# A nanobody against a nuclear transport factor 2 family protein

The target was a nuclear transport factor 2 family protein from Micrococcales: MTTAQRAVPGGTFAGQYHCCMDRAARIARFIDRQYVSDEGDVRQNVESLFAADLVYHTGEQTLSREDLVVIGTTVRATPQRSRYIEARDFEQQGDVVRWRLSAHLPATDSEDEDLHQESVVTALFGPDEKVIRVWSTPAA

The starting binder was a 115-residue nanobody: QVQLQESGGGLVQAGGSLRLSCAASGSNIGNLRVTWYRQAPGKQREWVATMGPGDPTRYASSVEGRFTLSRDNAKNTVYLQMNSLKPEDTAVYYCNLKLGVFKYWGQGTQVTVSS

The two are predicted to dock like this:
Amino acid sequence: MTTAQRAVPGGTFAGQYHCCMDRAARIARFIDRQYVSDEGDVRQNVESLFAADLVYHTGEQTLSREDLVVIGTTVRATPQRSRYIEARDFEQQGDVVRWRLSAHLPATDSEDEDLHQESVVTALFGPDEKVIRVWSTPAA
Amino acid sequence: QVQLQESGGGLVQAGGSLRLSCAASGSNIGNLRVTWYRQAPGKQREWVATMGPGDPTRYASSVEGRFTLSRDNAKNTVYLQMNSLKPEDTAVYYCNLKLGVFKYWGQGTQVTVSS
């Protein structure tokens, strides 16, 4: 047994287990603050949840933590009321959280169509309670 | 904010060469997909070439063998070397950066190839 786990009456650390099981809630809060409510600084929100060595797989691309800051800034430049972003169906197994993401955003350039995305996203938490890996795949 | 600046366009005789540059700021392009498009007057924007990390560079059939993409990560810049230019290569050339599902465009640089 690790020294990080403390025994209490009843044999569990409910607060500790709830903290670890709150990873889905942290991701949901990040998505809301970063992309929906526009609360907090874009960079600070990203750095609060994601590790410096983040690897974010989007199929053919691998994105860094800095790329998420750029994406956050891009989303913030769109009209807030014209966005639709929903994260749902969260599942957590230990260090892994999986959810579905629906996103509809207005185009940022007149030569582009509005962005429509349906995806399944998986995040892996590392030892500092930050996300070190993300995989995003289109949803059928 | 991501900004892309194209340069290197101009007037050139058929058979000549030009090198276009796409300098990026606000994002490190070394690990990102960069694409060149072109648009001739009265025509739709046409894909020219794509360079991505880990992917083979791909070219439109109309330019393959004549155009070459390269990048200089220290300068955060992508180059399109255009050789054996033809009048039908005349267009405004646009650089495009793809970051996940998001696309960012430069303002374009004019290439005119005279016969």
């Amino acid at each position: 047994m690790t020294t990080a786990q403390r025994a209490v009456p009843g044999g569990t650390f409910a607060g500790q287990y709830h903290c670890c099981m709150d990873r889905a809630a942290r991701i949901a809060r990040f998505i809301d603050r970063q992309y929906v409510s526009d609360e907090g600084d874009v960079r600070q929100n990203v750095e609060s949840l994601f590790a410096a060595d983040l690897v974010y797989h989007t199929g053919e691309q691998t994105l860094s933590r800095e790329d998420l800051v750029v994406i956050g800034t891009t989303v913030r430049a769109t009209p807030q009321r014209s966005r639709y972003i929903e994260a749902r169906d969260f599942e957590q197994q230990g260090d892994v959280v999986r959810w579905r993401l629906s996103a509809h955003l207005p185009a940022t350039d007149s030569e582009d169509e509005d962005l429509h995305q349906e995806s399944v996203v998986t995040a892996l938490f590392g030892p500092d309670e930050k996300v070190i890996r993300v995989w995003s795949t289109p949803a059928a | 904010q991501v900004q892309l600046q194209e340069s290197g366009g101009g007037l050139v005789q058929a058979g000549g060469s030009l090198r276009l540059s796409c300098a990026a700021s606000g994002s490190n392009i070394g690990n990102l997909r960069v694409t060149w498009y072109r648009q001739a007057p009265g025509k739709q924007r046409e894909w020219v070439a794509t360079m991505g990390p880990g992917d083979p560079t791909r070219y439109a059939s109309s330019v393959e063998g004549r155009f070459t993409l390269s990048r200089d990560n220290a300068k955060n810049t992508v180059y399109l070397q255009m050789n054996s230019l033809k009048p039908e290569d005349t267009a405004v050339y646009y650089c495009n950066l793809k970051l996940g599902v998001f696309k960012y465009w430069g303002q374009g640089t004019q290439v005119t190839v005279s016969s």

Every structure and binding outcome here was computed rather than measured. Numbering runs sequentially along each chain and follows no antibody scheme.

The starting nanobody engaged mainly through CDR3. Its L99 lay against the target's helical D67, V70 and I71, its F102 nestled among target I71, T74, V75, L105 and L115, and its Y104 hydrogen-bonded to target T74. Binder K98 and G100 made backbone hydrogen bonds to Q61 on a target strand. Binder R33 and R45 formed salt bridges with the target's loop residues E60 and E111, respectively, while binder W105 hydrogen-bonded to target D112.

Mutant 1. G100R was a predicted loss for binding. In CDR3, the arginine kept glycine's backbone bond to target Q61, added hydrogen bonds to target Y56 and S136, and touched T58 and I71. Fitting a long, charged side chain here may have cost more than those contacts repaid.

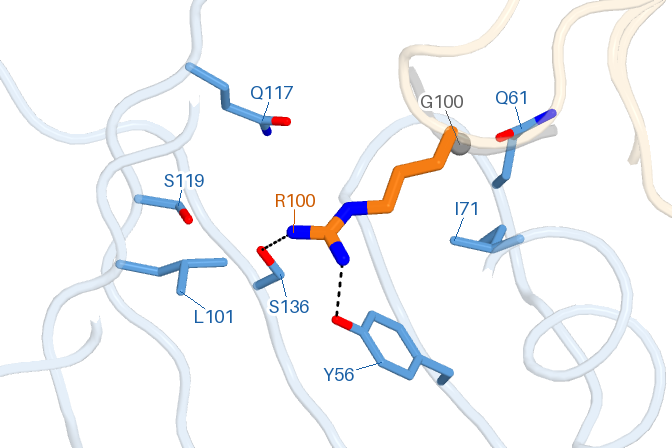
G100R near target Y56, Q61, I71 and S136, with the old side chain gray, the new one orange and target residues blue. The close-ups each come from a single predicted structure, whose polar contacts are dashed; only those that persist from model to model count as bonds in the text.

Mutant 2. Introducing S27R+L32F into CDR1 sharply lowered predicted affinity. Binder S27 had only grazed target D67, and L32 had grazed target Q61 and L63. The mutant could not be placed reliably. Crowding by the larger side chains is plausible, but neither mutation can be blamed alone.

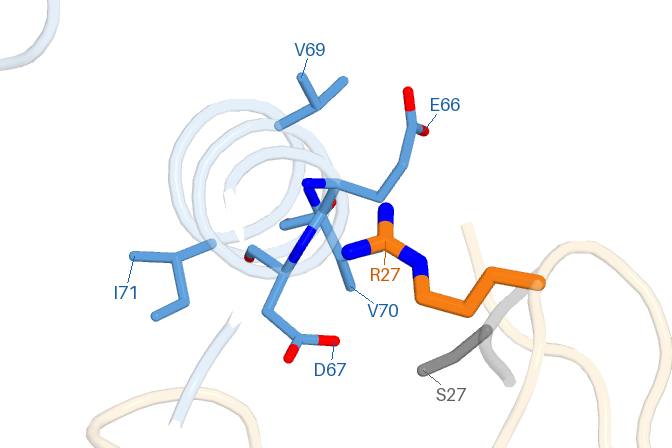
S27R laid onto the earlier design's pose, near target E66, D67 and V70.

Mutant 3. After L99G, the binder was predicted to hold the target far more loosely than the running best did. Glycine removed the CDR3 side chain that had covered target D67, V70 and I71, and no dependable pose emerged. Lost hydrophobic contact and a floppier loop could both have contributed.

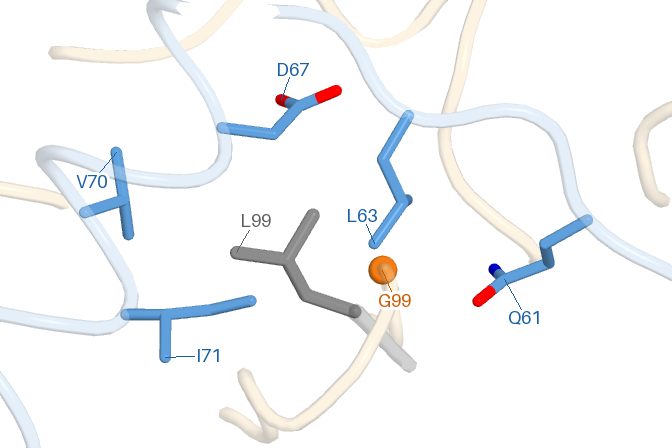
L99G laid onto the earlier design's pose, near target D67, V70 and I71.

Mutant 4. Incorporating L99I boosted predicted affinity, making this the running best. Isoleucine met the same target residues as leucine: D67, V70 and I71. The contacts therefore did not explain the gain, although branching nearer the backbone may have suited the helix surface better.

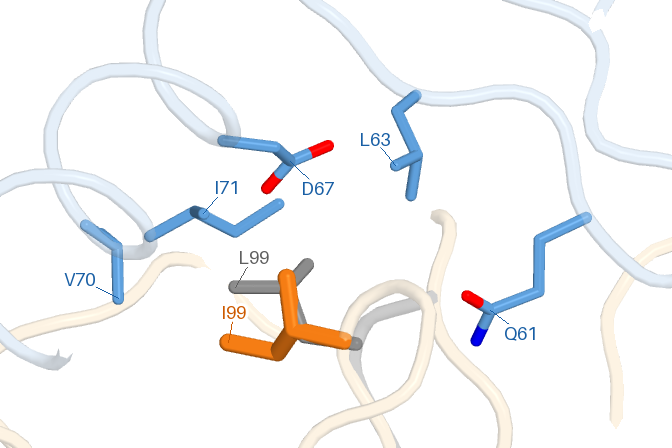
L99I beside target D67, V70 and I71.

Mutant 5. G52S was binding-neutral in the prediction and was not kept. Neither glycine nor serine at this CDR2 position touched the target consistently. Binder N31 lost a hydrogen bond to the backbone of target T62, apparently at little cost.

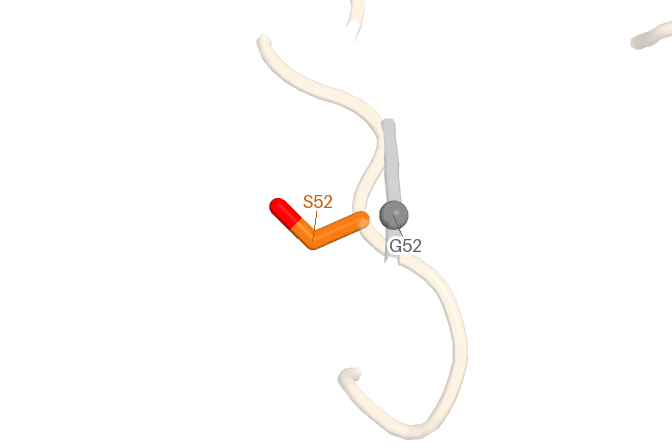
G52S, with no target residue close enough to draw.

Mutant 6. Introducing R33K left predicted affinity about the same, so the running best stood. In that design, the CDR1 arginine only brushed target E60 and Q61. Lysine formed a salt bridge with E60, but such pairs often yield little because water competes for both charges.

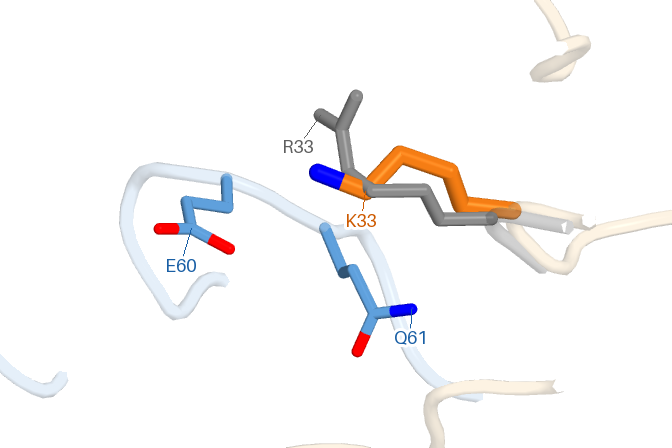
R33K beside target E60 and Q61.

Mutant 7. After G100Y+Y104D, the modelled hold on the target was far looser than that of the running best, with no trustworthy pose. Tyrosine added bulk where binder G100 had bonded to target Q61, while aspartate replaced the aromatic side chain that had leaned on and hydrogen-bonded to target T74. Either CDR3 change could have been responsible.

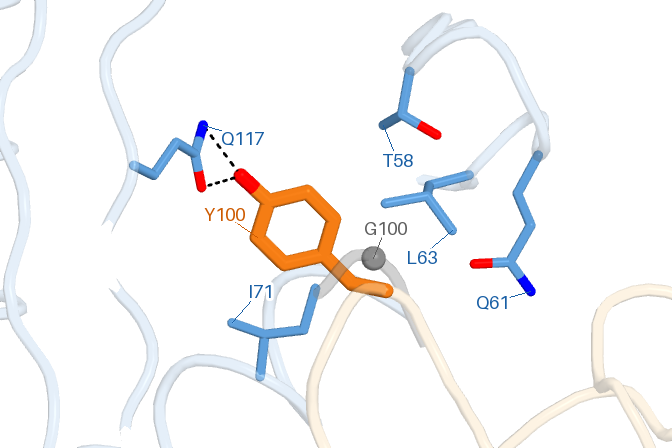
G100Y near target T58, Q61, L63 and I71.

Mutant 8. Incorporating G100L reduced predicted affinity. Leucine preserved the backbone bond to target Q61 and added contact with target T58, L63 and I71, while binder R45 and W105 gained polar contacts with the target's acidic loop. Since charged and hydrophobic replacements both fared worse, glycine's small size or backbone freedom probably mattered.

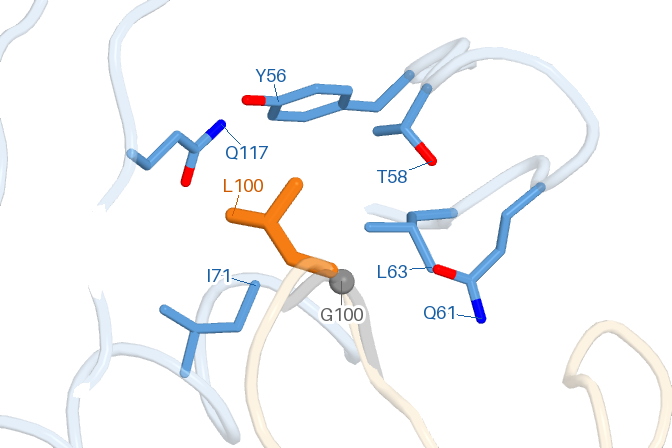
G100L among target T58, Q61, L63 and I71.

Mutant 9. L32I+F102L was a computed loss for binding. Binder position 32 stayed marginal to the interface. At 102, leucine still reached target I71 and T74 but lost V75, L105 and L115, and binder I99 lost contact with target D67. Poorer filling of the hydrophobic patch is a likely cause, though F102L was not tested alone.

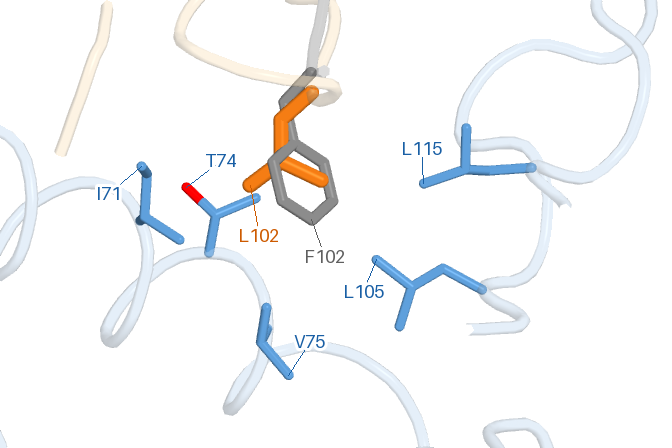
F102L among target I71, T74, V75, L105 and L115.

Mutant 10. Introducing P53K into CDR2 kept predicted affinity roughly level, and proline was retained. Proline had skimmed target E60, whereas lysine hydrogen-bonded to target T62. Binder N31 meanwhile lost its bond to the T62 backbone, so one interaction may simply have replaced another.

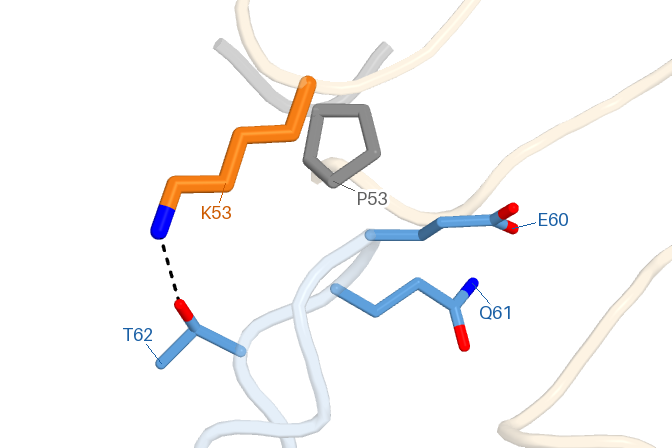
P53K near target E60, Q61 and T62.

Mutant 11. After N28Q, the binder was expected to hold on about as tightly as the running best, which stayed unchanged. Neither amide side chain made a lasting target contact from this CDR1 position, so the extra length presumably had nothing to act on.

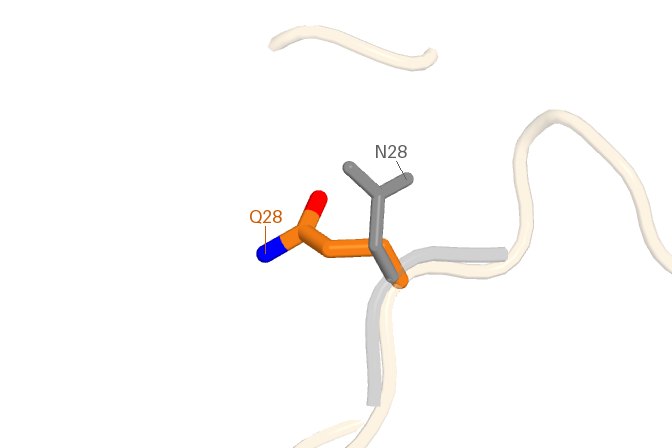
N28Q, with no target residue near enough to show.

Mutant 12. Incorporating V101L did not appreciably alter predicted affinity, and it was set aside. The CDR3 valine had rested on target L115, and leucine reached Q117 on that strand as well. Extra hydrophobic bulk seemed to offer little here.

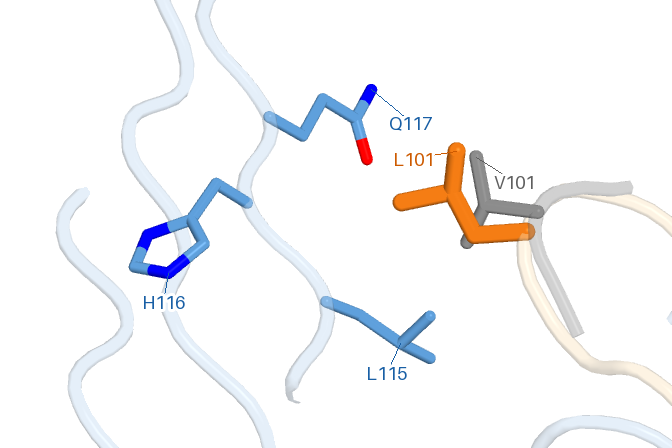
V101L beside target L115, H116 and Q117.

Mutant 13. V101E was a predicted gain for binding and joined L99I in the running best. Glutamate kept valine's contact with target L115, plausibly through its methylene groups. However, binder K98 lost its salt bridge to target E60 and its backbone bond to Q61, and binder D55 came close to the like-charged target E60. These contacts did not account for the improvement.

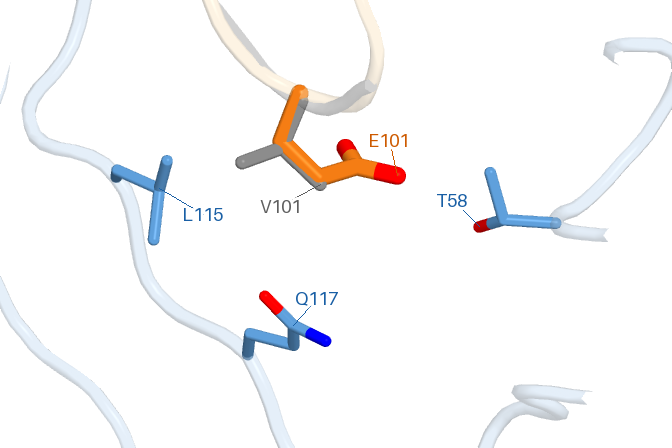
V101E near target T58, L115 and Q117.

Mutant 14. Introducing R58S+K103H raised predicted affinity, and both were carried forward. Position 58 in CDR2 made no stable target contact either way, while H103 in CDR3 only grazed target D112, against which lysine had rested. Binder P53 settled against target E60, and binder N31 lost its bond to target T62. Why shedding positive charge helped against this acidic site was unclear, and neither mutation was isolated.

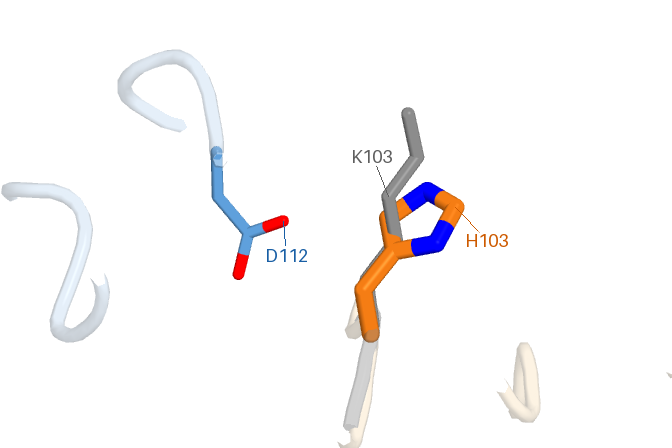
K103H beside target D112.

Mutant 15. After L32H, the binder was predicted to hold the target more tightly than the running best did, and it took that place. The CDR1 leucine had only brushed target Q61, L63 and D67, whereas histidine hydrogen-bonded to D67. Binder S27 also came against target V70. Offering the helix's carboxylate a hydrogen-bond donor probably made a marginal position useful.

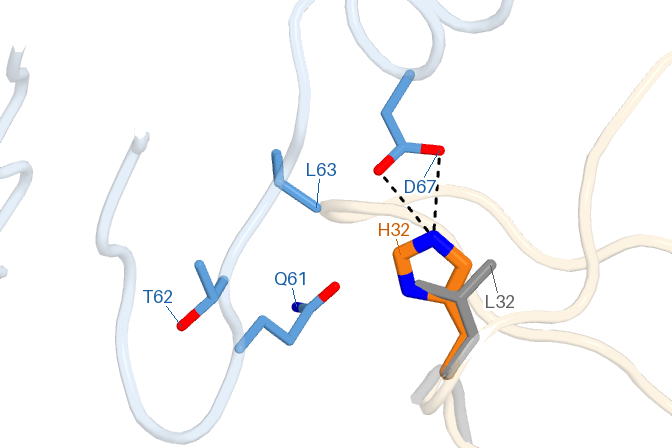
L32H near target Q61, L63 and D67.

Mutant 16. Incorporating G100V+Y104I greatly reduced predicted affinity and left the pose uncertain. Valine put a branched side chain where glycine had bonded to target Q61, and isoleucine lacked the ring and hydroxyl of the tyrosine that had engaged target T74. Position 104 again changed only alongside 100, so its own importance remained unresolved.

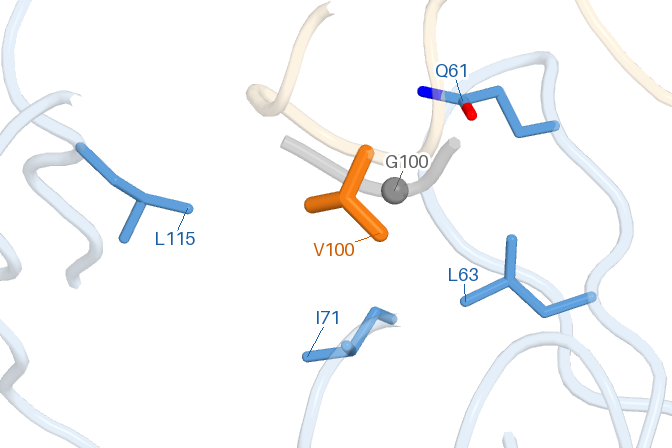
G100V near target Q61, L63, I71 and L115.

Mutant 17. G26A+N28L was a predicted loss for binding. In CDR1, L28 reached target V70, which asparagine had not, and binder V2 also met it. But position 26 lost its faint touch on V70, binder S27 lost its contact there, and binder P53 left target Q61. The new contacts may have displaced a better arrangement.

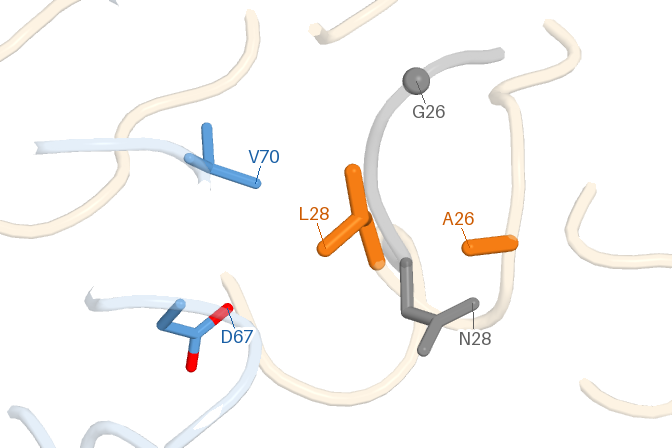
G26A+N28L near target D67 and V70.

The best design overall was mutant 15, carrying L32H+R58S+L99I+V101E+K103H. It had a confidently modelled interface and was predicted to bind far better than the start.

Its sequence was: QVQLQESGGGLVQAGGSLRLSCAASGSNIGNHRVTWYRQAPGKQREWVATMGPGDPTSYASSVEGRFTLSRDNAKNTVYLQMNSLKPEDTAVYYCNLKIGEFHYWGQGTQVTVSS

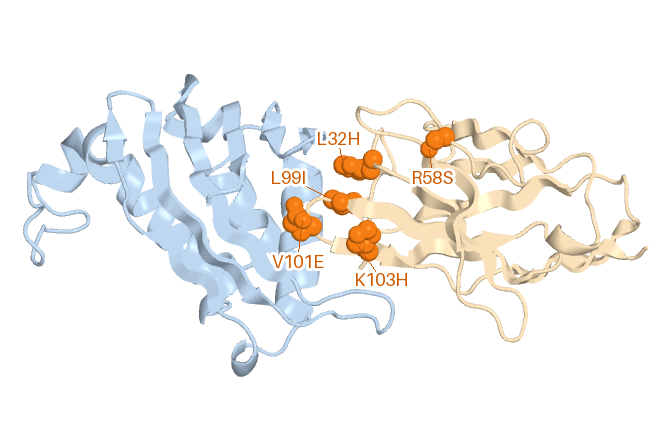
The final complex, with the target pale blue, the binder pale orange and side chains that differ from the start as orange spheres.

Against this target, the predictions favored a CDR3 that covers the helix from target D67 to V75 while bonding through its backbone to target Q61. On the binder, that meant isoleucine at 99, glycine at 100 and, on the weaker evidence of paired mutations, aromatic F102 and Y104. They also favored histidine at 32 facing target D67, glutamate at 101, and S58 together with H103. Binder R45 and W105 met the target's acidic loop but were never varied. The predictions argued against adding bulk at 100, stripping the side chain from 99, or enlarging CDR1 residues in the pairs tried, and extra contacts alone were a poor guide to improvement.